The target is a DUF6876 domain-containing protein from Synergistales. Its site is a helical surface bordered by loops and strands, mixing hydrophobic and acidic side chains.

Target sequence: METSDRIRSALACQIGTEHYWKVFPDDDAFKITDGVKMMAEMCEAFWLVADILACQHTQKAKRKALQTWTLTLNTKDKSADALLIGEDGNGRILAKLEIPYTDFPLPEGITLFLEDGVLLLPSEH

Starting nanobody: DVQLQASGGGSVQAGGSLRLSCVASQNISDFLYVGWYRQVPGSQRERVALIVFEFITYAGSVEGRFTISRDNAKNSIYLQMNNLKPEDSAVYYCRAKNYRDYWGQGTQVTVSS

In silico complex, binder last:
Amino acid sequence: METSDRIRSALACQIGTEHYWKVFPDDDAFKITDGVKMMAEMCEAFWLVADILACQHTQKAKRKALQTWTLTLNTKDKSADALLIGEDGNGRILAKLEIPYTDFPLPEGITLFLEDGVLLLPSEH
Amino acid sequence: DVQLQASGGGSVQAGGSLRLSCVASQNISDFLYVGWYRQVPGSQRERVALIVFEFITYAGSVEGRFTISRDNAKNSIYLQMNNLKPEDSAVYYCRAKNYRDYWGQGTQVTVSS
């Protein structure tokens, strides 16, 4: 079984969360679900979580309770390996980050939701 | 470019202790992953202990006996290994990762019964 197939299958099974995990110990504003924590561990991609959280103190993102974050891997343009785009609930772009290098194991990338400070997988929504 | 230098390995009897150190050539405070891995000849390298953000994870076989820590002021990652067992014998490698992956050269740990 390919590594990407194993990860894809494990993430699909994450349909809810038992725990909410703090990313920073003195900051209750942002948490991640069991599913996001597992994704970050299996993909070795906690940098993705960190990049999304770093964007939360921009004016565009700071007060937006509902956000969609999409990581897309570049196969044609070699200026960066991936592109991370954050959008609000109306499709307005909150942030656009070029990721110069990545070994992210899912070639299709991934979409995450941020709801009221909680980062979660679409399957957990 | 970051270079990692691992040290502190050696030979001990079962039940003994060792402390591994890994010194980075430059500031590692921005690395999201730091950790220790080990490899026995003929096997794949396996995770022993990992610090990611505020999360610390141990392999089940070492939990309660090993403690990972980091000191960003000294650009160092440590592994305190207590109650060592012959099964812990391996080459131990430190790792630091952000978008890029950096590995130390390894340090040998040998535990005799």

All structures and outcomes here are computed predictions, not laboratory measurements. Numbering is sequential along each chain rather than following an antibody scheme. Substitutions are always in the binder, and each design is compared with the baseline, the best design so far.

The first design is E54G, in CDR2, where the glutamate rests against target Pro25. Predicted binding holds steady. Glycine only grazes target Val23, so the glutamate's contact seems dispensable, but the baseline stays.

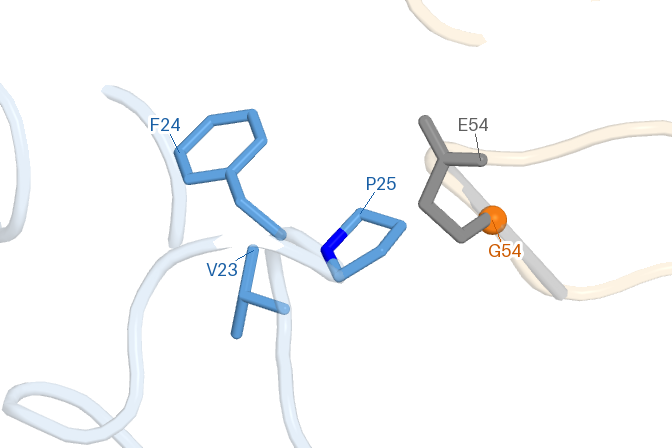
E54G near target Val23, Phe24 and Pro25, with the old residue gray, the new orange and the target blue. The close-ups each come from a single predicted structure, whose polar contacts are dashed; the description keeps to bonds found in a majority of the models.

T57A changes a CDR2 threonine that just brushes target Glu41. It produces looser predicted binding and is dropped. The binder can no longer be placed reliably, which so faint a contact does not explain.

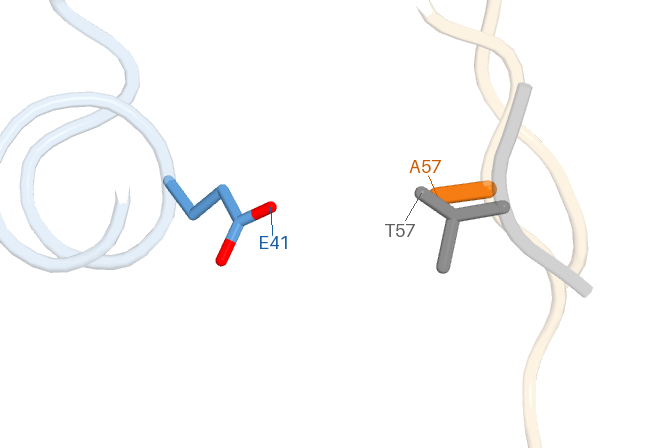
T57A beside target Glu41.

Y33T+F55D replaces CDR1's Tyr33, which touches target Glu44 and Phe46, and CDR2's Phe55, which touches target Trp21, Lys22, Ile32, Lys37 and Phe46. This variant is expected to bind less tightly than the baseline. No dependable complex emerges. Lost aromatic packing is a plausible cause, though neither substitution can be singled out.

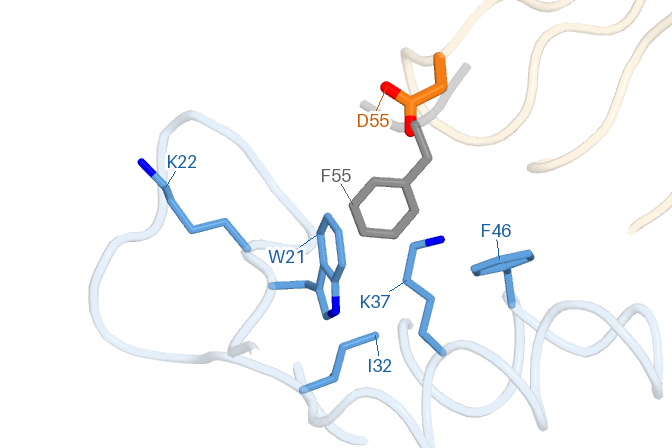
F55D among target Trp21, Lys22, Ile32, Lys37 and Phe46.

K97P alters a CDR3 lysine that lies against target Glu44 and forms a salt bridge with target Asp103. Here the substitution sharply lowers predicted binding and leaves the binder's placement uncertain. Proline removes the positive charge and restricts the backbone, and either could matter.

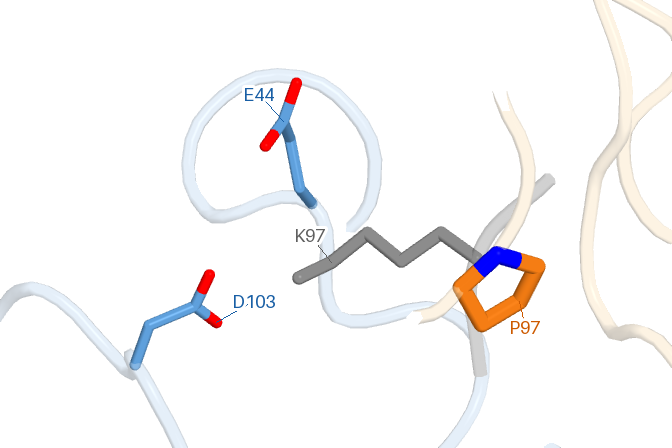
K97P laid onto the earlier pose, with target Glu44 and Asp103.

F55Y+D101A adds a hydroxyl to the ring lying near target Trp21 and Lys22, and trims a CDR3 aspartate with no consistent partner. Predicted binding rises, and both substitutions enter the baseline. Tyr55 hydrogen-bonds to the backbone of target Lys22, and Ala101's backbone to target Asp103. Binder Asn98 and Tyr99 gain backbone hydrogen bonds to target Trp47 and Thr102, respectively. Removing a negative charge near Asp103 may let CDR3 settle closer, but the substitutions are never tested separately.

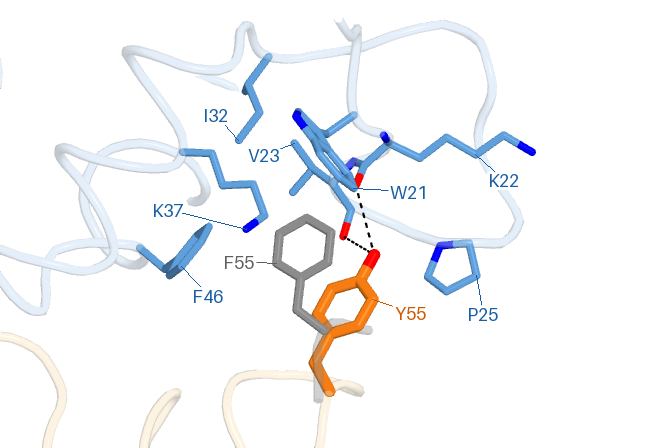
F55Y with target Trp21, Lys22, Val23 and their neighbors.

A101Y enlarges the new alanine, whose backbone bonds to target Asp103. It produces much looser predicted binding, with no trustworthy pose. A bulky ring may not fit where the backbone approaches so closely, and alanine stays.

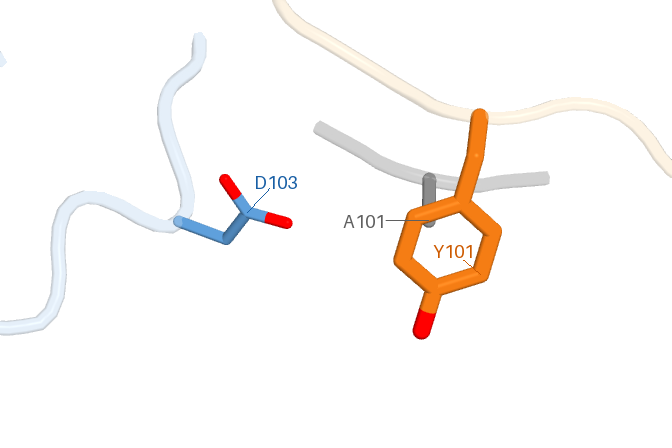
A101Y beside target Asp103.

L32V shortens a CDR1 leucine that now contacts target Trp47. The variant is expected to bind more tightly and becomes the baseline. Valine reaches both Phe46 and Trp47 on the target, while binder Phe53 gains contact with target Val23 and Ala50. The compact side chain probably lets neighboring loops seat better.

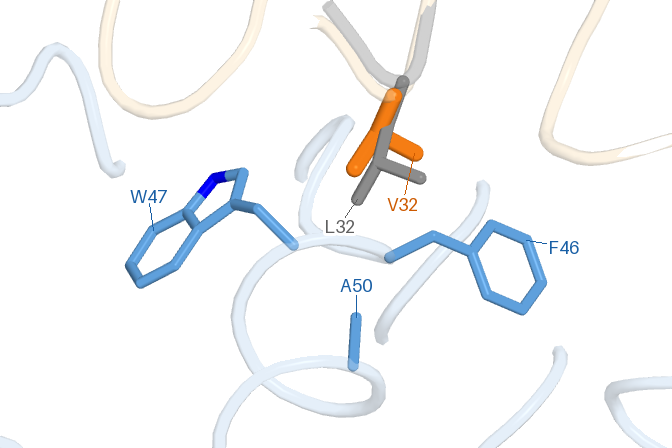
L32V with target Phe46, Trp47 and Ala50.

R95Y replaces the CDR3 arginine that forms a salt bridge with target Glu44. Here the substitution greatly lowers predicted binding. Tyr95 and binder Tyr37 both hydrogen-bond to Glu44, but neutral donors apparently cannot make up for the charge pair.

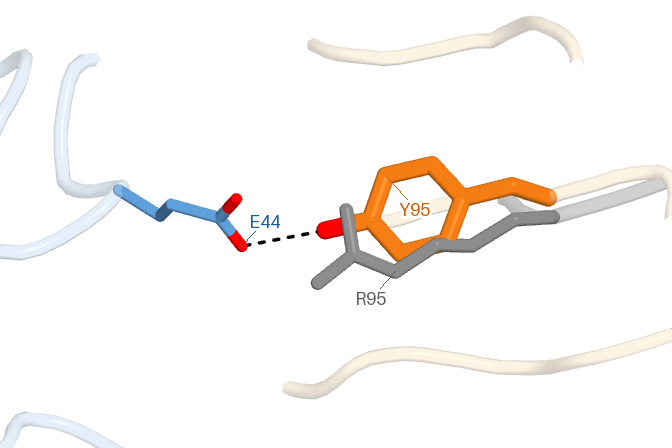
R95Y beside target Glu44.

N98Y changes a CDR3 asparagine whose backbone hydrogen-bonds to target Trp47. Predicted binding rises, and Tyr98 is carried forward. It lies against target Trp47, Ala50 and Asp51 and hydrogen-bonds to Asp51, while binder Tyr99 shifts from target Thr102 and Asp103 toward Pro100 and Tyr101. Tyrosine seems suited to this patch, offering a ring for its hydrophobic surface and a hydroxyl for its acid.

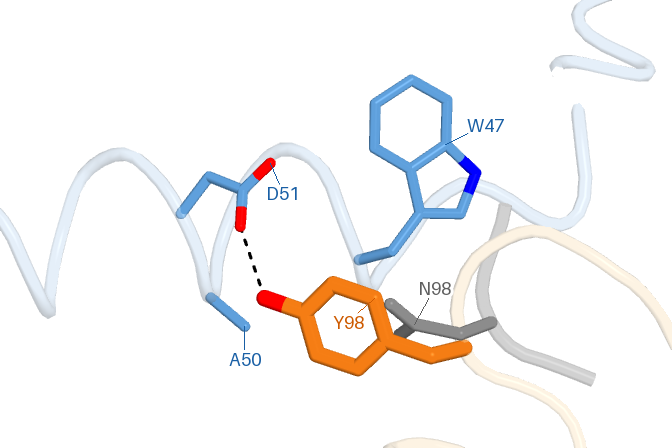
N98Y with target Trp47, Ala50 and Asp51.

Y33L+K97R changes two residues touching target Glu44. Tyr33 also contacts target Phe46 and bonds to the backbone there and at Ala45, while Lys97 pairs with target Asp103. The combination produces about equivalent predicted binding and is not kept. Leu33 has no lasting contact, but Arg97 forms salt bridges with both acids, so a gain may offset a loss.

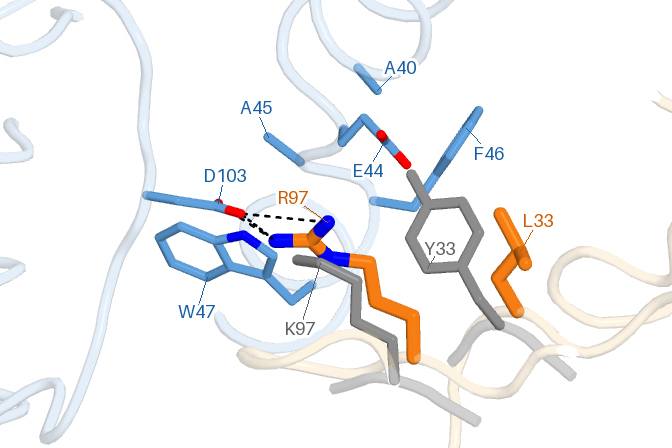
Y33L+K97R around target Glu44, Ala45, Phe46 and Asp103.

F53Y adds a hydroxyl to a CDR2 ring nestled among target Val23, Phe24, Phe46, Val49 and Ala50. The variant is expected to bind less tightly. Tyrosine loses the Phe46 and Val49 contacts, suggesting that this greasy pocket accommodates a polar tip poorly.

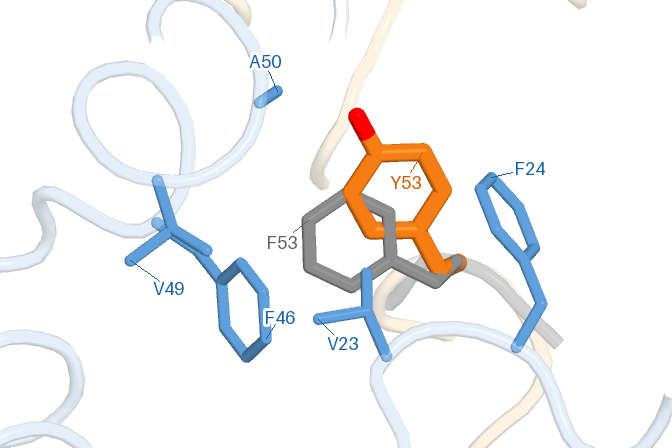
F53Y among target Val23, Phe24, Phe46, Val49 and Ala50.

Y98L+Y99R replaces adjacent CDR3 tyrosines that each touch target Trp47 and hydrogen-bond to target Asp51. Here the pair lowers predicted binding steeply. Leu98 only skims Trp47. Arg99 forms a salt bridge with Asp51 but lacks the tyrosine's contacts with target Pro100 and Tyr101. The added charge apparently cannot compensate for losing both rings.

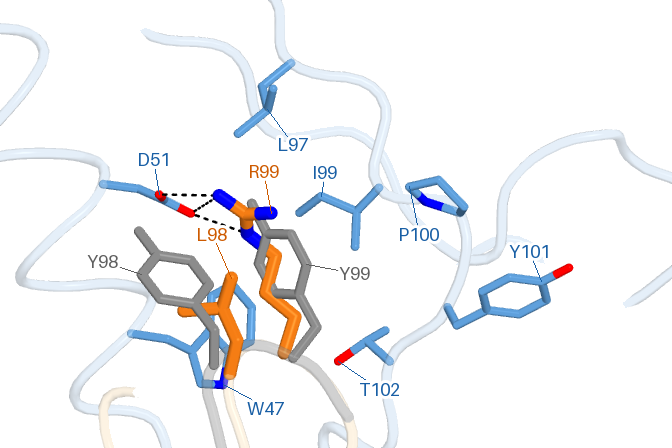
Y98L+Y99R with target Trp47, Asp51, Ile99 and their neighbors.

Y98L alone removes the ring contacting target Trp47, Ala50 and Asp51. Predicted binding drops. Leucine makes only a backbone hydrogen bond to Trp47, which supports a role for the tyrosine side chain. The loss is smaller than with Y98L+Y99R, implying that Arg99 adds harm in that pair.

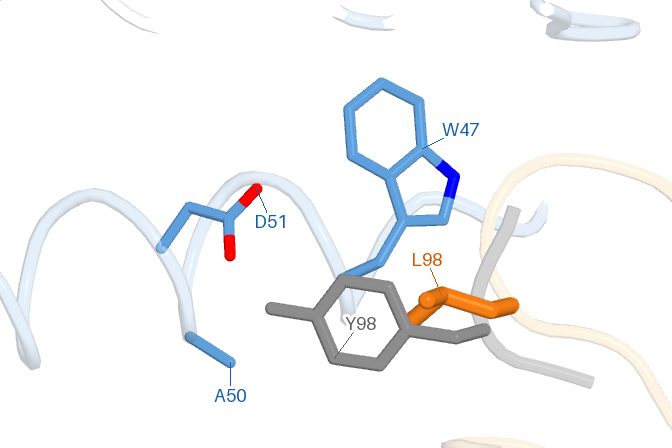
Y98L with target Trp47, Ala50 and Asp51.

V32L+Y99L changes the valine against target Phe46 and Trp47, and the tyrosine spanning target Trp47, Asp51 and Ile99 through Tyr101. It produces far looser predicted binding. The binder sits differently, with Leu32 on target Ala50 and Ala54, and Leu99 on target Ala54 and Cys55. Undoing L32V probably costs something, and losing Tyr99 may release an anchor.

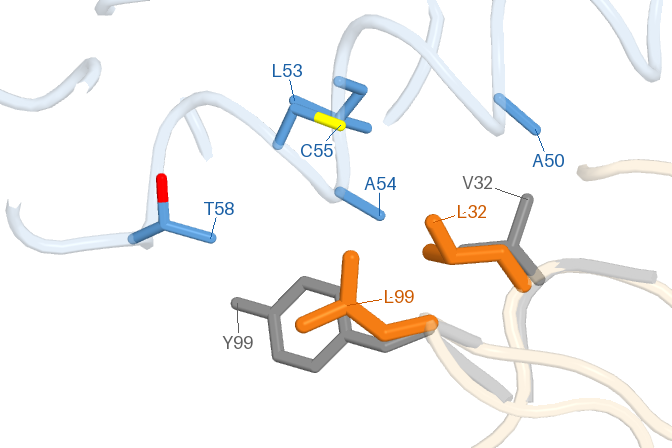
V32L+Y99L near target Ala50, Ala54 and Cys55, with the old binder laid onto the new pose.

E54D shortens the glutamate beside target Phe24 and Pro25. The variant is expected to bind about as tightly as the baseline, which stays. Aspartate keeps only the Pro25 contact. Together with E54G, this suggests a tolerant position.

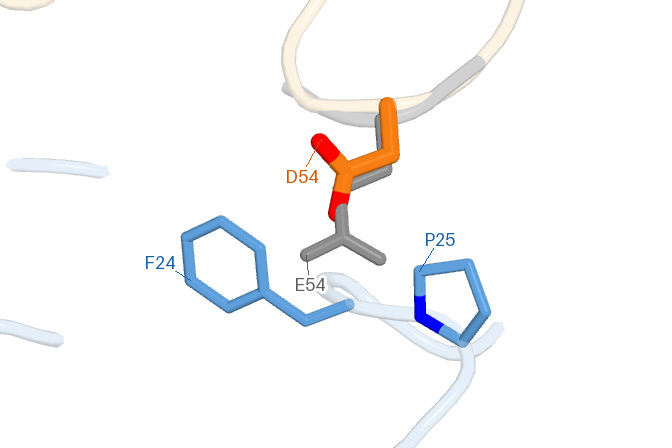
E54D beside target Phe24 and Pro25.

V32A+Y98N shrinks the valine on target Phe46 and Trp47 and the tyrosine on target Trp47, Ala50 and Asp51. Here the pair greatly lowers predicted binding. Ala32 touches only Trp47, and Asn98 returns to its backbone bond with that residue. Reversing N98Y likely explains part of the loss, but alanine's share is not isolated.

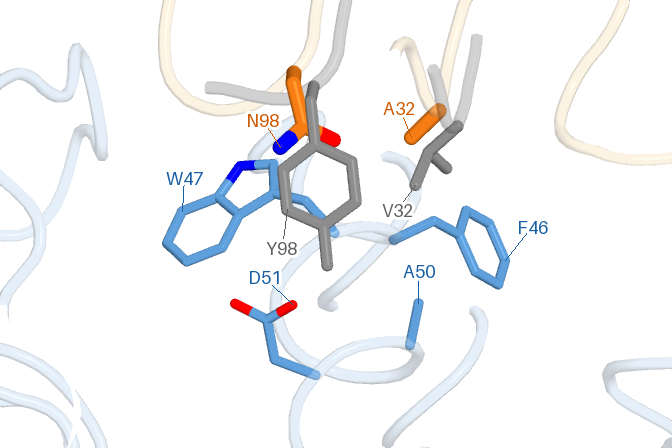
V32A+Y98N with target Phe46, Trp47, Ala50 and Asp51.

Y55L+Y99R replaces one tyrosine lying on target Lys22 and Val23 and another bonded to target Asp51. Predicted binding drops sharply. Leu55 finds no stable partner, while Arg99 pairs with Asp51 and touches target Trp47 and Ile99. Again that salt bridge accompanies a large loss, though either missing ring could be responsible.

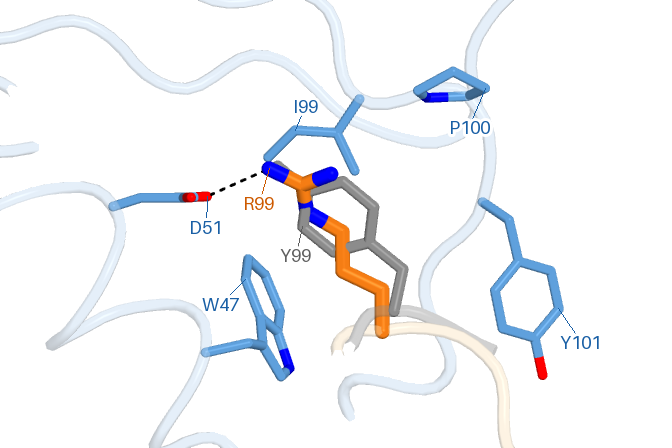
Y99R with target Trp47, Asp51, Ile99, Pro100 and Tyr101.

Y98M+Y99M puts flexible side chains in place of both rings on target Trp47 and Asp51. It produces much looser predicted binding, and no reliable arrangement is found. Methionine has neither a flat ring nor a hydroxyl, so hydrophobicity alone seems insufficient for this pair.

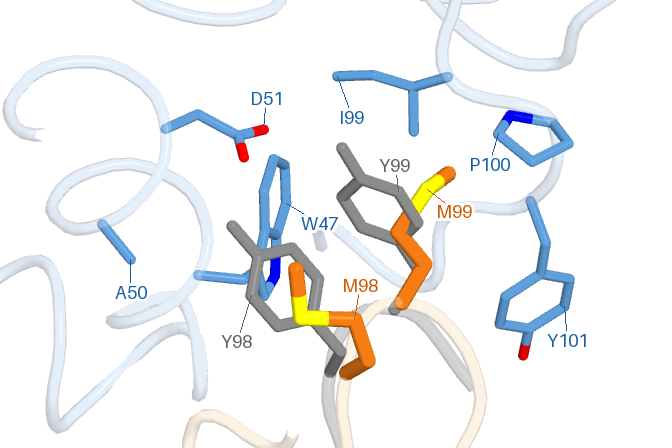
Y98M+Y99M laid onto the earlier pose, near target Trp47, Asp51 and Ile99.

The best design overall is L32V+F55Y+N98Y+D101A. Its interface is modelled with confidence, and it is predicted to bind far better than the starting nanobody.

Final sequence: DVQLQASGGGSVQAGGSLRLSCVASQNISDFVYVGWYRQVPGSQRERVALIVFEYITYAGSVEGRFTISRDNAKNSIYLQMNNLKPEDSAVYYCRAKYYRAYWGQGTQVTVSS

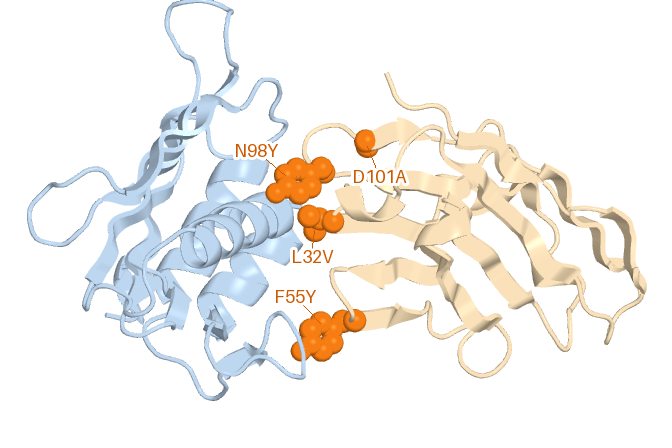
The final complex, with the target pale blue, the binder pale orange and the substituted side chains as orange spheres.

The predictions favor a binder that covers the hydrophobic surface around target Phe46 and Trp47 while satisfying the nearby acids. On the binder, that means a compact Val32, a nonpolar ring at Phe53, and tyrosines at 98 and 99 that both reach target Asp51, although Tyr99 is only ever replaced alongside another residue. Positive charges at binder positions 95 and 97 complement target Glu44 and Asp103. Binder Tyr33 and Tyr55 supply hydrogen bonds to the target backbone, though their separate value is untested. Position 101 is best kept small and Thr57 left alone, while 54 tolerates change. The things to avoid are a hydroxyl at 53, losing the charge at 95, proline at 97, bulk at 101, and trading the paired CDR3 tyrosines for nonaromatic side chains.